The binder, an antibody Fv, covers a patch of strands and loops on a cupin protein, where aromatic rings lie beside several acidic side chains and a lysine.

Target sequence: MEELEFSERIEKPWGHELIWAKSCSGDGYVGKILFIKAGHRLSFQYHEEKEETILVKSGTLYLETEGFVDKPEKRKVIKLEPGKTFYIAPFYTHRFMAEENDVELIEVSTTQLEDVVRLEDDYGR

Starting antibody: VH: QVQLVQSGAEVKKPGSSVKVSCKASGGHFSIYVINWVRQAPGQGLEWMGGIIVRYGTTNYAQKFQGRVTITADKSTSTAYMELSSLRSEDTAVYYCARSFPVNLGTTPELDVWGQGTTVTVSS VL: QSVLTQPPSASGTPGQRVTISCSGSSSNIGRYSVNWYQQLPGTAPKLLIYDNDDRASGVPDRFSGSKSGTSASLAISGLQSEDEADYYCAASESSNGSVVFGGGIKLTVL

A model of the two together, with the target as the first chain:
Amino acid sequence: MEELEFSERIEKPWGHELIWAKSCSGDGYVGKILFIKAGHRLSFQYHEEKEETILVKSGTLYLETEGFVDKPEKRKVIKLEPGKTFYIAPFYTHRFMAEENDVELIEVSTTQLEDVVRLEDDYGR
Amino acid sequence: QVQLVQSGAEVKKPGSSVKVSCKASGGHFSIYVINWVRQAPGQGLEWMGGIIVRYGTTNYAQKFQGRVTITADKSTSTAYMELSSLRSEDTAVYYCARSFPVNLGTTPELDVWGQGTTVTVSS
Amino acid sequence: QSVLTQPPSASGTPGQRVTISCSGSSSNIGRYSVNWYQQLPGTAPKLLIYDNDDRASGVPDRFSGSKSGTSASLAISGLQSEDEADYYCAASESSNGSVVFGGGIKLTVL
């Protein structure tokens, strides 16, 4: 097994993140890998400036959303198999969930890493 | 609620230009795509182009490439469409409409429309 | 040339079910979601159906959308006189957010 190169590992109650790319030159960008343990889910949240695109590397991701804060929709769950991508714009509500299998996501984003508005959180944060 | 309010009707001569404004109120203008759609009398809808407000990135229908310029001013929450080298067949109602940046495989959803701006081109 | 094709007109009587078609190609409907717009006389278009089959806010459940291959359909059950309007299908032809409209279909309620 090859060792992953990364600049930062961040522990989370649902798993962990590895930041493998970070640039503040120009507008900047961030690349991360999210490791979500089976049976765990992230907060239901949105961002005010951060935008991101995820790619499902392994496992089946369940993405819960109510659409944009500006245009709310009935809550739904989108099933994303490995190889699928999903763009998350600012003010788009979302929750990443893993069920039977661990989920690995590759994420690229803008640099606003602290930009999170949590609407629902299993972990009391 | 987001509303789009457009500038008033215009009468133009062939060969001139027109610039139509579209002011957004409510919502978060910077995250929108502002689309421009026209409708000639008795005809169907025709998409002209759009602008991703956050980045100023434009996409124009091939038919209008070279004649249309779409801009946005975040400080006034206003988008603009300028059509140059006007001809009589450019007589139409011009609408602005909001969508959001799309995911792969989705079509922009024009869910809020301005009231329309009538542009009449006559000699 | 990528053009979404709709019949120019359709008609029905109150209470009927009417289906309005939209034909495209693998480069548009075959690859991108379909939206439907209603345009009442003298007004701006209104989003009716998005993402193939989701109803926009305030749209009655007698309106339904579907997509199969390179074709899409809008069904109106329990037809009412206020449903008399022009109906447009729309789809993208690119990942950069372009939109192509069908030619429109005038629905007459007899």
């Amino acid at each position: 097994m090859e060792e992953l190169e990364f600049s930062e590992r961040i522990e989370k109650p649902w798993g962990h993140e590895l930041i493998w790319a970070k640039s503040c030159s120009g507008d900047g960008y961030v690349g991360k890998i999210l490791f979500i343990k089976a049976g765990h889910r992230l907060s239901f949240q949105y961002h005010e400036e951060k935008e991101e695109t995820i790619l499902v590397k392994s496992g089946t991701l369940y993405l819960e959303t109510e659409g944009f804060v500006d245009k709310p929709e009935k809550r739904k769950v989108i099933k994303l198999e490995p190889g699928k991508t999903f763009y998350i714009a600012p003010f788009y509500t979302h929750r990443f969930m893993a069920e039977e299998n661990d989920v690995e996501l590759i994420e690229v984003s803008t640099t606003q890493l602290e930009d999170v508005v949590r609407l629902e959180d299993d972990y009391g944060r | 609620q987001v509303q789009l309010v457009q500038s008033g009707a215009e009468v133009k001569k062939p060969g001139s230009s027109v610039k139509v404004s579209c002011k957004a109120s409510g919502g978060h203008f910077s995250i929108y795509v502002i689309n421009w759609v026209r409708q000639a009398p008795g005809q169907g809808l025709e998409w002209m182009g759009g602008i991703i407000v956050r980045y100023g990135t434009t996409n124009y229908a091939q038919k209008f490439q070279g004649r249309v310029t779409i801009t946005a001013d975040k400080s006034t929450s206003t988008a603009y469409m300028e059509l140059s080298s006007l001809r009589s067949e450019d007589t139409a109602v011009y609408y602005c409409a909001r969508s959001f940046p799309v995911n792969l495989g989705t079509t922009p959803e024009l869910d809020v429309w301005g009231q329309g701006t009538t542009v009449t081109v006559s000699s | 040339q990528s053009v979404l094709t709709q019949p120019p007109s359709a008609s029905g009587t109150p209470g009927q079910r009417v289906t309005i078609s939209c034909s495209g190609s693998s480069s548009n409907i075959g690859r991108y979601s379909v939206n439907w717009y209603q345009q009442l006389p003298g007004t701006a278009p209104k989003l009716l159906i998005y993402d193939n089959d989701d109803r926009a806010s305030g749209v009655p459940d007698r309106f339904s959308g579907s997509k199969s291959g390179t074709s899409a359909s809008l069904a109106i059950s329990g037809l009412q006189s206020e449903d008399e309007a022009d109906y447009y299908c729309a789809a993208s032809e690119s990942s950069n957010g372009s939109v192509v409209f069908g030619g429109g279909i005038k629905l007459t309620v007899l």

Every structure and binding outcome here is a computed prediction, not a measurement. The prefixes H: and L: mark the antibody's heavy and light chains, and unprefixed residues belong to the target. Numbering runs sequentially along each chain. Each mutant is built from and compared with the baseline, the best design so far.

## Mutant 1

H:Tyr55 in CDR-H2 hydrogen-bonds to Glu51. In CDR-H3, H:Phe100 rests against Phe68 and H:Asp111 forms a salt bridge with Lys71. Does swapping H:tyrosine 55 to asparagine, H:phenylalanine 100 to arginine and H:aspartate 111 to glutamate strengthen the predicted hold?

Result: No, predicted binding gets far weaker, and the baseline stays. The antibody cannot be placed reliably. Losing the aromatic rings is a plausible cause, though no swap is isolated.

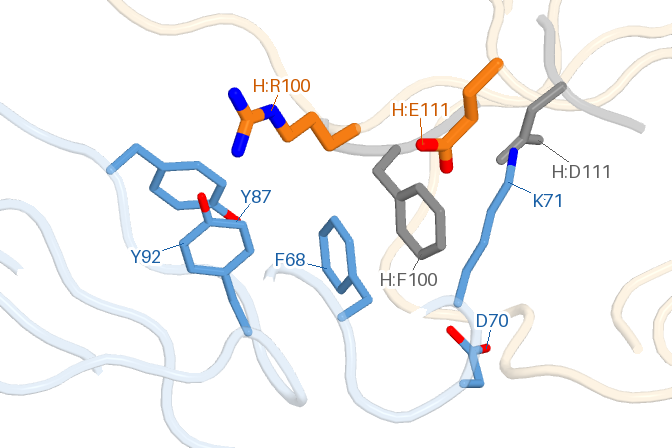
H:phenylalanine 100 to arginine and H:aspartate 111 to glutamate near Phe68, Asp70 and Lys71, with old side chains gray, new ones orange and target residues blue. In every panel, a dashed line is a polar contact in that particular model; the text counts only contacts that most of the models share.

## Mutant 2

In CDR-H3, H:Val102 grazes Tyr87, and H:Thr106 makes no lasting contact. Does swapping H:valine 102 to arginine and H:threonine 106 to histidine weaken or strengthen the modelled association?

Result: It strengthens the modelled association, and both swaps enter the baseline. H:Arg102 only brushes Phe68 and Tyr87, while H:His106 stays off the target. H:Phe100 gains contact with Asp70, but H:Pro101 eases off Tyr87 and H:Asp111 loses its salt bridge. These mixed changes do not clearly explain the gain.

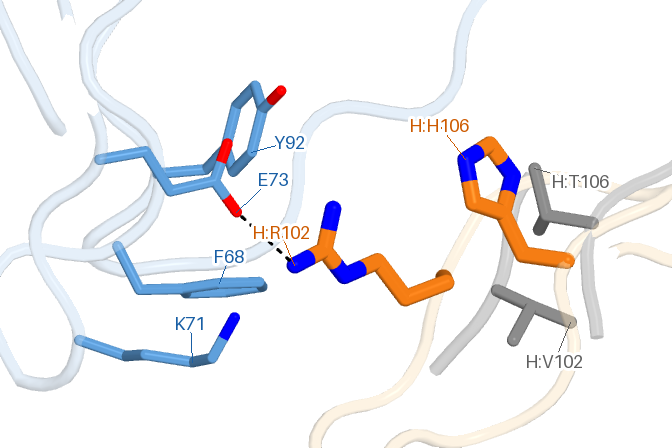
H:valine 102 to arginine and H:threonine 106 to histidine, with Phe68, Lys71 and Glu73.

## Mutant 3

H:Tyr32 in CDR-H1 hydrogen-bonds to Asp70. H:Arg54 in CDR-H2 pairs with Glu51 and bonds to the Glu49 backbone. H:Glu109 in CDR-H3 pairs with Lys71, close to Glu73. Is swapping H:tyrosine 32 to aspartate, H:arginine 54 to lysine and H:glutamate 109 to phenylalanine enhancing, neutral or detrimental for predicted affinity?

Result: Strongly detrimental in the prediction, so the swaps are dropped. No dependable bound arrangement emerges. An acid beside Asp70 may be repelled, and phenylalanine cannot replace a salt bridge.

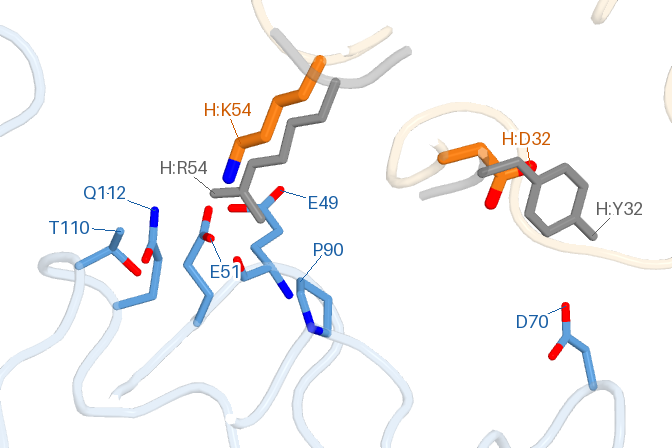
H:arginine 54 to lysine and H:tyrosine 32 to aspartate, with Glu49, Glu51 and Asp70.

## Mutant 4

H:Asp111 lies against Lys71. Does swapping H:aspartate 111 to tyrosine tighten the predicted grip?

Result: No, predicted binding is far weaker, and aspartate stays. The tyrosine still meets Lys71, and H:Pro101 regains its packing against Tyr87, but H:His28 in CDR-H1 loses its hydrogen bonds and packing with Asp70. The bulky, uncharged ring may shift how the antibody sits on this loop.

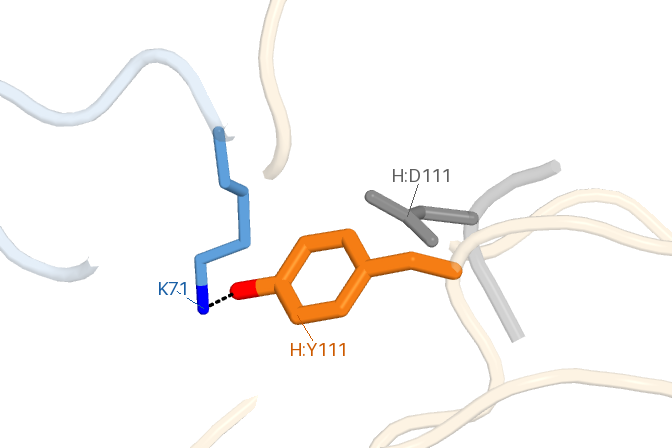
H:aspartate 111 to tyrosine beside Lys71.

## Mutant 5

H:Phe100 presses against Phe68, Asp70 and Lys71. H:Asn103, also in CDR-H3, lies against Phe86 and Tyr87 and hydrogen-bonds to the Tyr87 backbone. Does swapping H:phenylalanine 100 to valine and H:asparagine 103 to phenylalanine weaken or strengthen the computed association?

Result: It greatly weakens the computed association, and neither swap is kept. The complex is too uncertain for contacts to be read. Valine probably fills less space, and a phenylalanine side chain cannot supply the backbone bond.

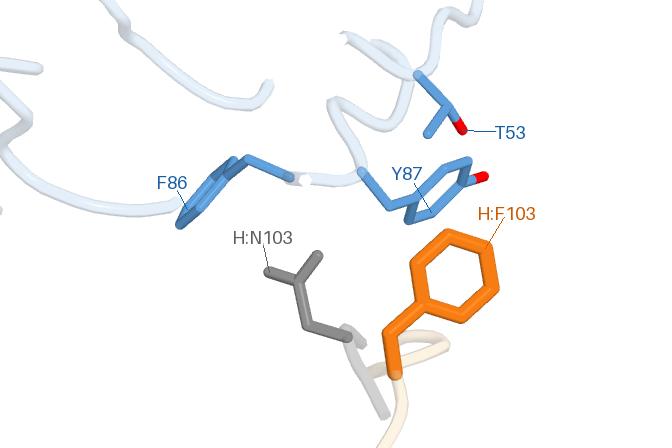
H:asparagine 103 to phenylalanine, overlaid on the baseline's pose, with Thr53, Phe86 and Tyr87.

## Mutant 6

H:Arg54 engages Glu51 and the Glu49 backbone, while H:Arg102 skims Phe68 and Tyr87. Is swapping H:arginine 54 to asparagine and H:arginine 102 to histidine enhancing, neutral or detrimental for expected affinity?

Result: Detrimental to expected affinity, so both arginines remain. H:Asn54 scarcely reaches Glu51 and H:His102 has no stable partner, although H:Ile31 in CDR-H1 gains contact with Phe68. The lost salt bridge and backbone bond probably contribute.

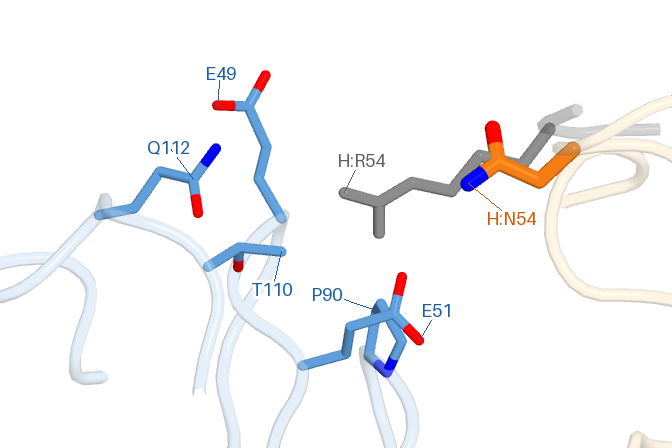
H:arginine 54 to asparagine, with Glu49, Glu51 and Pro90.

## Mutant 7

H:Asn103 bonds to the Tyr87 backbone, and H:Glu109 pairs with Lys71. Does swapping H:asparagine 103 to tryptophan and H:glutamate 109 to tyrosine strengthen the modelled hold?

Result: No, modelled binding gets much weaker, and the baseline stands. H:Trp103 touches Tyr87 without the backbone bond, and H:Tyr109 disengages. H:His28 and H:Tyr32 loosen on Asp70. H:Arg98 gains a salt bridge to Asp70 and H:Asp111 a backbone hydrogen bond with Lys71, apparently too little to compensate.

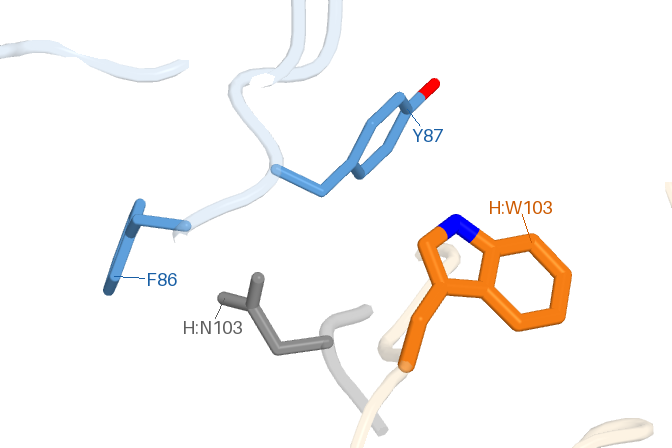
H:asparagine 103 to tryptophan beside Phe86 and Tyr87.

## Mutant 8

Neither H:Ile52 in CDR-H2 nor H:Pro108 in CDR-H3 consistently touches the target. Does swapping H:isoleucine 52 to threonine and H:proline 108 to isoleucine weaken or strengthen the predicted association?

Result: It weakens the predicted association, and the swaps are discarded. Both positions remain out of contact, and H:Asp111 recovers its salt bridge with Lys71. The contacts do not explain the loss, but the old residues may support loop shape.

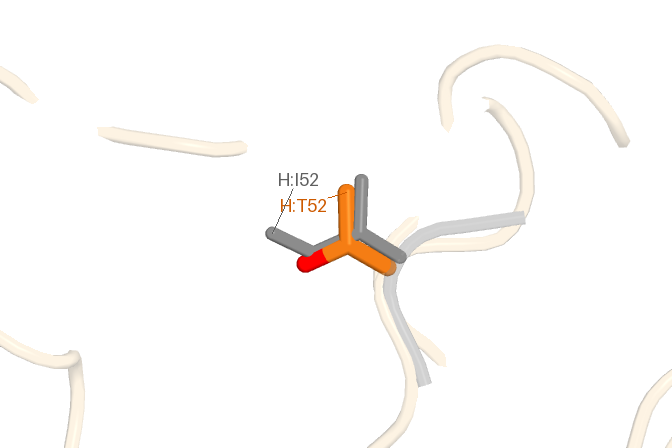
H:isoleucine 52 to threonine, with no target residue near enough to draw.

## Mutant 9

H:Tyr32 bonds to Asp70, and H:Asn103 to the Tyr87 backbone. Is swapping H:tyrosine 32 to asparagine and H:asparagine 103 to arginine enhancing, neutral or detrimental for computed affinity?

Result: Highly detrimental to computed affinity, leaving the baseline unchanged. H:Asn32 falls short of the target, and H:Arg103 keeps only the packing against Tyr87. H:His28 and H:Phe100 lose contacts with Asp70, which now pairs with H:Arg98. Disrupted hydrogen bonding at both the loop and the strand is a likely cause.

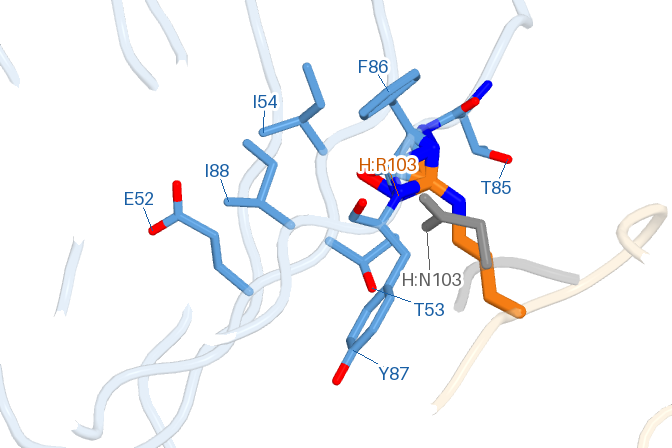
H:asparagine 103 to arginine, with the old binder overlaid on the new pose, near Thr85, Phe86 and Tyr87.

## Mutant 10

H:Pro101 in CDR-H3 lightly brushes Phe68, Tyr87 and Ala89. Does swapping H:proline 101 to leucine strengthen the predicted hold?

Result: Yes, it strengthens predicted binding and joins the baseline. H:Leu101 settles against Tyr87. Its longer nonpolar side chain probably covers that aromatic residue better than compact proline does.

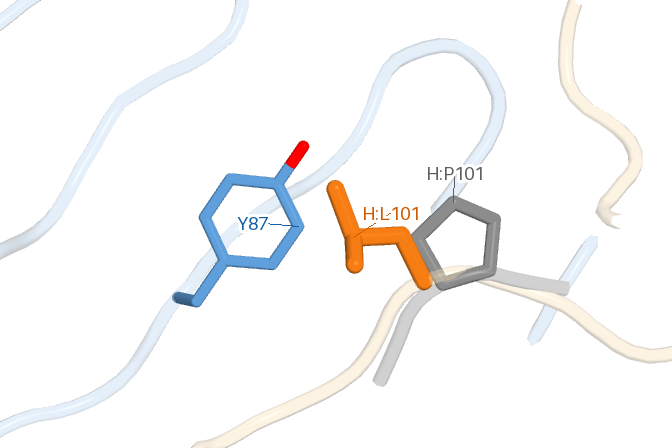
H:proline 101 to leucine beside Tyr87.

## Mutant 11

H:Gly27 in CDR-H1 grazes Asp70, H:Leu101 rests on Tyr87, and framework residue L:Tyr50 hydrogen-bonds to Glu73. Does swapping H:glycine 27 to proline, H:leucine 101 to phenylalanine and L:tyrosine 50 to arginine weaken or strengthen the modelled association?

Result: It sharply weakens the modelled association, and nothing carries forward. H:Phe101 still meets Tyr87, and L:Arg50 forms a salt bridge with Glu73. However, H:Pro27 makes no lasting contact, and H:His28 and H:Tyr32 lose their hydrogen bonds to Asp70. Rigid proline may distort CDR-H1, though it is not tested alone.

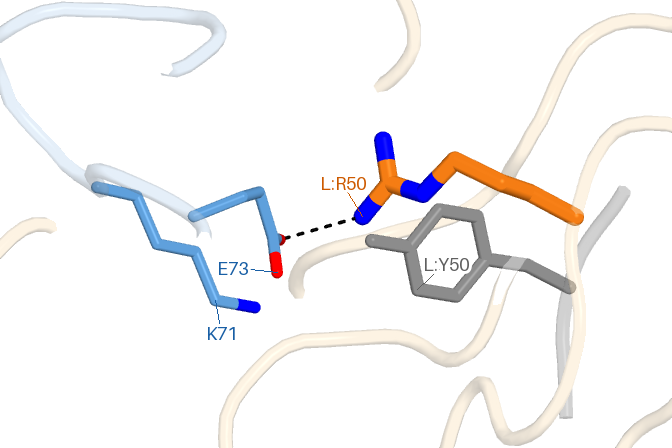
L:tyrosine 50 to arginine, with Lys71 and Glu73.

## Mutant 12

H:Val33 in CDR-H1, H:Leu104 in CDR-H3 and L:Ser98 in CDR-L3 all lack a regular target partner. Is swapping H:valine 33 to isoleucine, H:leucine 104 to proline and L:serine 98 to threonine enhancing, neutral or detrimental for predicted affinity?

Result: Enhancing in the prediction, and all three enter the baseline. None engages the target, but H:Ile31 now lies against Phe68 and L:Tyr50 hydrogen-bonds to Lys71. The benefit is probably indirect, through loop positioning.

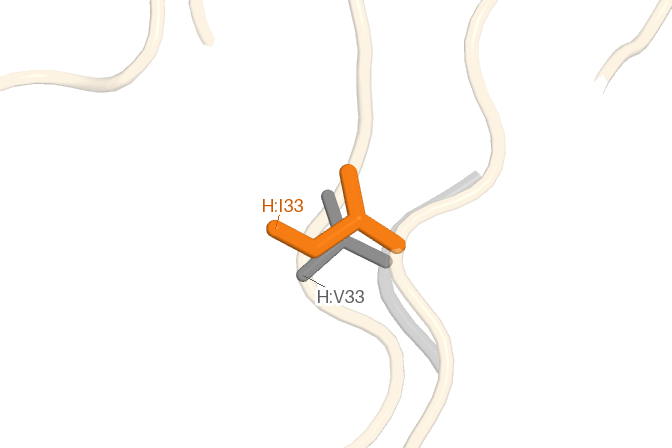
H:valine 33 to isoleucine, with no target residue within drawing range.

## Mutant 13

H:Arg98 at the base of CDR-H3 just reaches Asp70 and Lys71, while L:Val99 in CDR-L3 has no lasting contact. Does swapping H:arginine 98 to asparagine and L:valine 99 to isoleucine strengthen the computed hold?

Result: Yes, computed binding strengthens, and both swaps are kept. Neither new residue engages the target, but H:Arg102 now forms a salt bridge with Glu73, despite nearing the like-charged Lys71. The swaps may let CDR-H3 settle into this pairing.

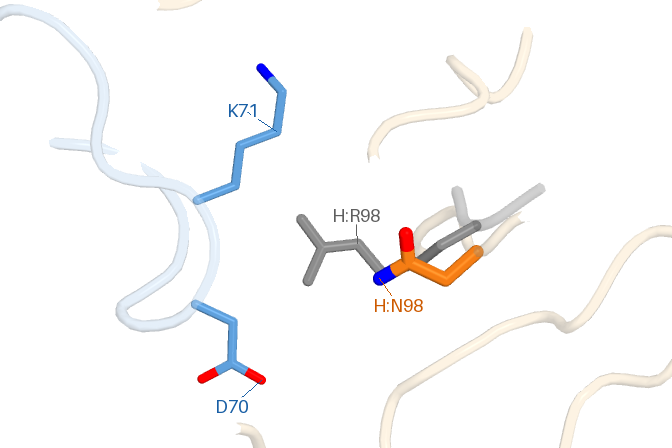
H:arginine 98 to asparagine, with Asp70 and Lys71.

## Mutant 14

H:Tyr32 bonds to and leans on Asp70, H:Ile33 sits off the target, and H:Arg102 meets Phe68 and Glu73. Does swapping H:tyrosine 32 to tryptophan, H:isoleucine 33 to valine and H:arginine 102 to valine weaken or strengthen the expected association?

Result: It weakens the expected association, so the baseline holds. H:Trp32 keeps the hydrogen bond without the packing, and neither valine engages the target. H:Tyr55 loosens on Glu51, and L:Tyr50 on Lys71 and Glu73. Losing the Glu73 salt bridge is probably part of the cost.

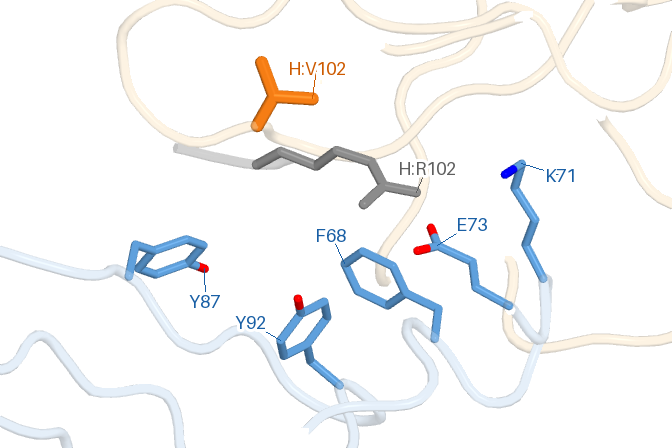
H:arginine 102 to valine, with Phe68, Lys71 and Glu73.

## Mutant 15

H:Phe100 covers Phe68, Asp70 and Lys71, H:Arg102 pairs with Glu73, and H:Asn103 bonds to the Tyr87 backbone. Is swapping H:phenylalanine 100 to glycine, H:arginine 102 to glutamine and H:asparagine 103 to leucine enhancing, neutral or detrimental for modelled affinity?

Result: Severely detrimental to modelled affinity, and all are dropped. The antibody finds no trustworthy placement. Removing a ring, a charge and a hydrogen-bonding contact together probably leaves CDR-H3 with too little purchase.

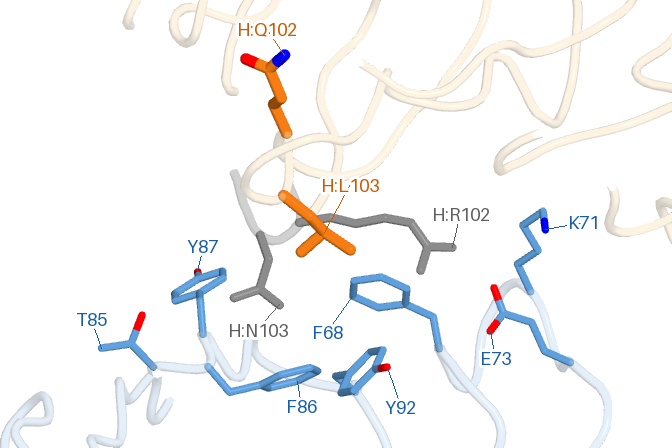
H:asparagine 103 to leucine and H:arginine 102 to glutamine, overlaid on the baseline's pose, with Phe68, Glu73, Phe86 and Tyr87.

## Mutant 16

H:Asn103 lies along Phe86 and Tyr87, bonded to the latter's backbone. Does swapping H:asparagine 103 to valine strengthen the predicted hold?

Result: No, predicted binding gets weaker, and asparagine stays. H:Val103 retains only the Phe86 contact. This lone swap suggests that the small amide's fit to the strand matters, consistent with the poorer outcomes of every other mutant that replaces it.

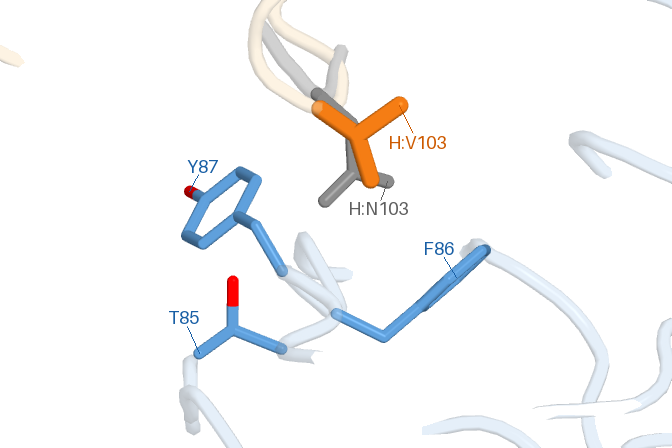
H:asparagine 103 to valine, with Thr85, Phe86 and Tyr87.

## The resulting design

Mutant 13 is the best overall, with far stronger predicted binding than the start. Its new residues are H:Ile33, H:Asn98, H:Leu101, H:Arg102, H:Pro104, H:His106, L:Thr98 and L:Ile99.

Final antibody: VH: QVQLVQSGAEVKKPGSSVKVSCKASGGHFSIYIINWVRQAPGQGLEWMGGIIVRYGTTNYAQKFQGRVTITADKSTSTAYMELSSLRSEDTAVYYCANSFLRNPGHTPELDVWGQGTTVTVSS VL: QSVLTQPPSASGTPGQRVTISCSGSSSNIGRYSVNWYQQLPGTAPKLLIYDNDDRASGVPDRFSGSKSGTSASLAISGLQSEDEADYYCAASESSNGTIVFGGGIKLTVL

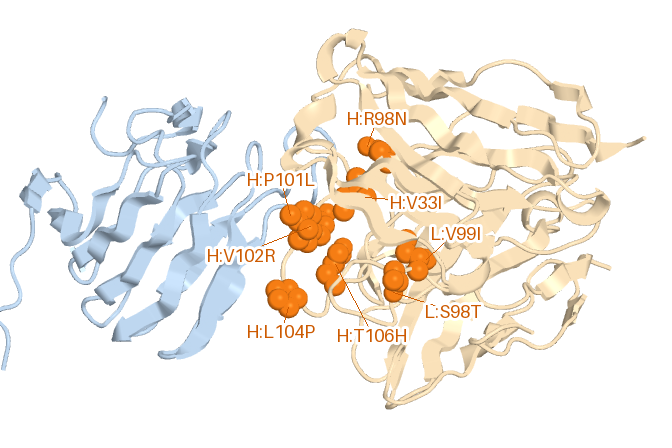
The whole final complex, with the target pale blue, the binder pale orange and side chains that differ from the start as orange spheres.

## What does this target want from a binder?

On the loop from Phe68 to Glu73, the predictions favor aromatic packing surrounded by polar partners. H:Phe100 supplies the ring, while H:His28 and H:Tyr32 hydrogen-bond to Asp70. Acidic H:Glu109 and H:Asp111 meet Lys71, positive H:Arg102 pairs with Glu73, and L:Tyr50 bonds to both Lys71 and Glu73.

At Tyr87, they favor nonpolar H:Leu101 for packing and the small amide of H:Asn103 for the backbone bond, each supported by a single swap. Nearby, nonpolar H:Ile31 covers Phe68, Pro90 and Phe91. At Glu51, the favored designs keep the charge of H:Arg54 and the hydroxyl of H:Tyr55.

The predictions disfavor tyrosine in place of H:Asp111, bulky or nonpolar replacements for H:Asn103, and combinations that remove H:Phe100 or H:Arg54. Swaps outside the contact surface can help or hurt, so they are best judged across the whole interface. Above all, the predictions favor preserving the hydrogen bonds to Asp70, since every mutant seen to lose any of them fares far worse, even when it gains a salt bridge.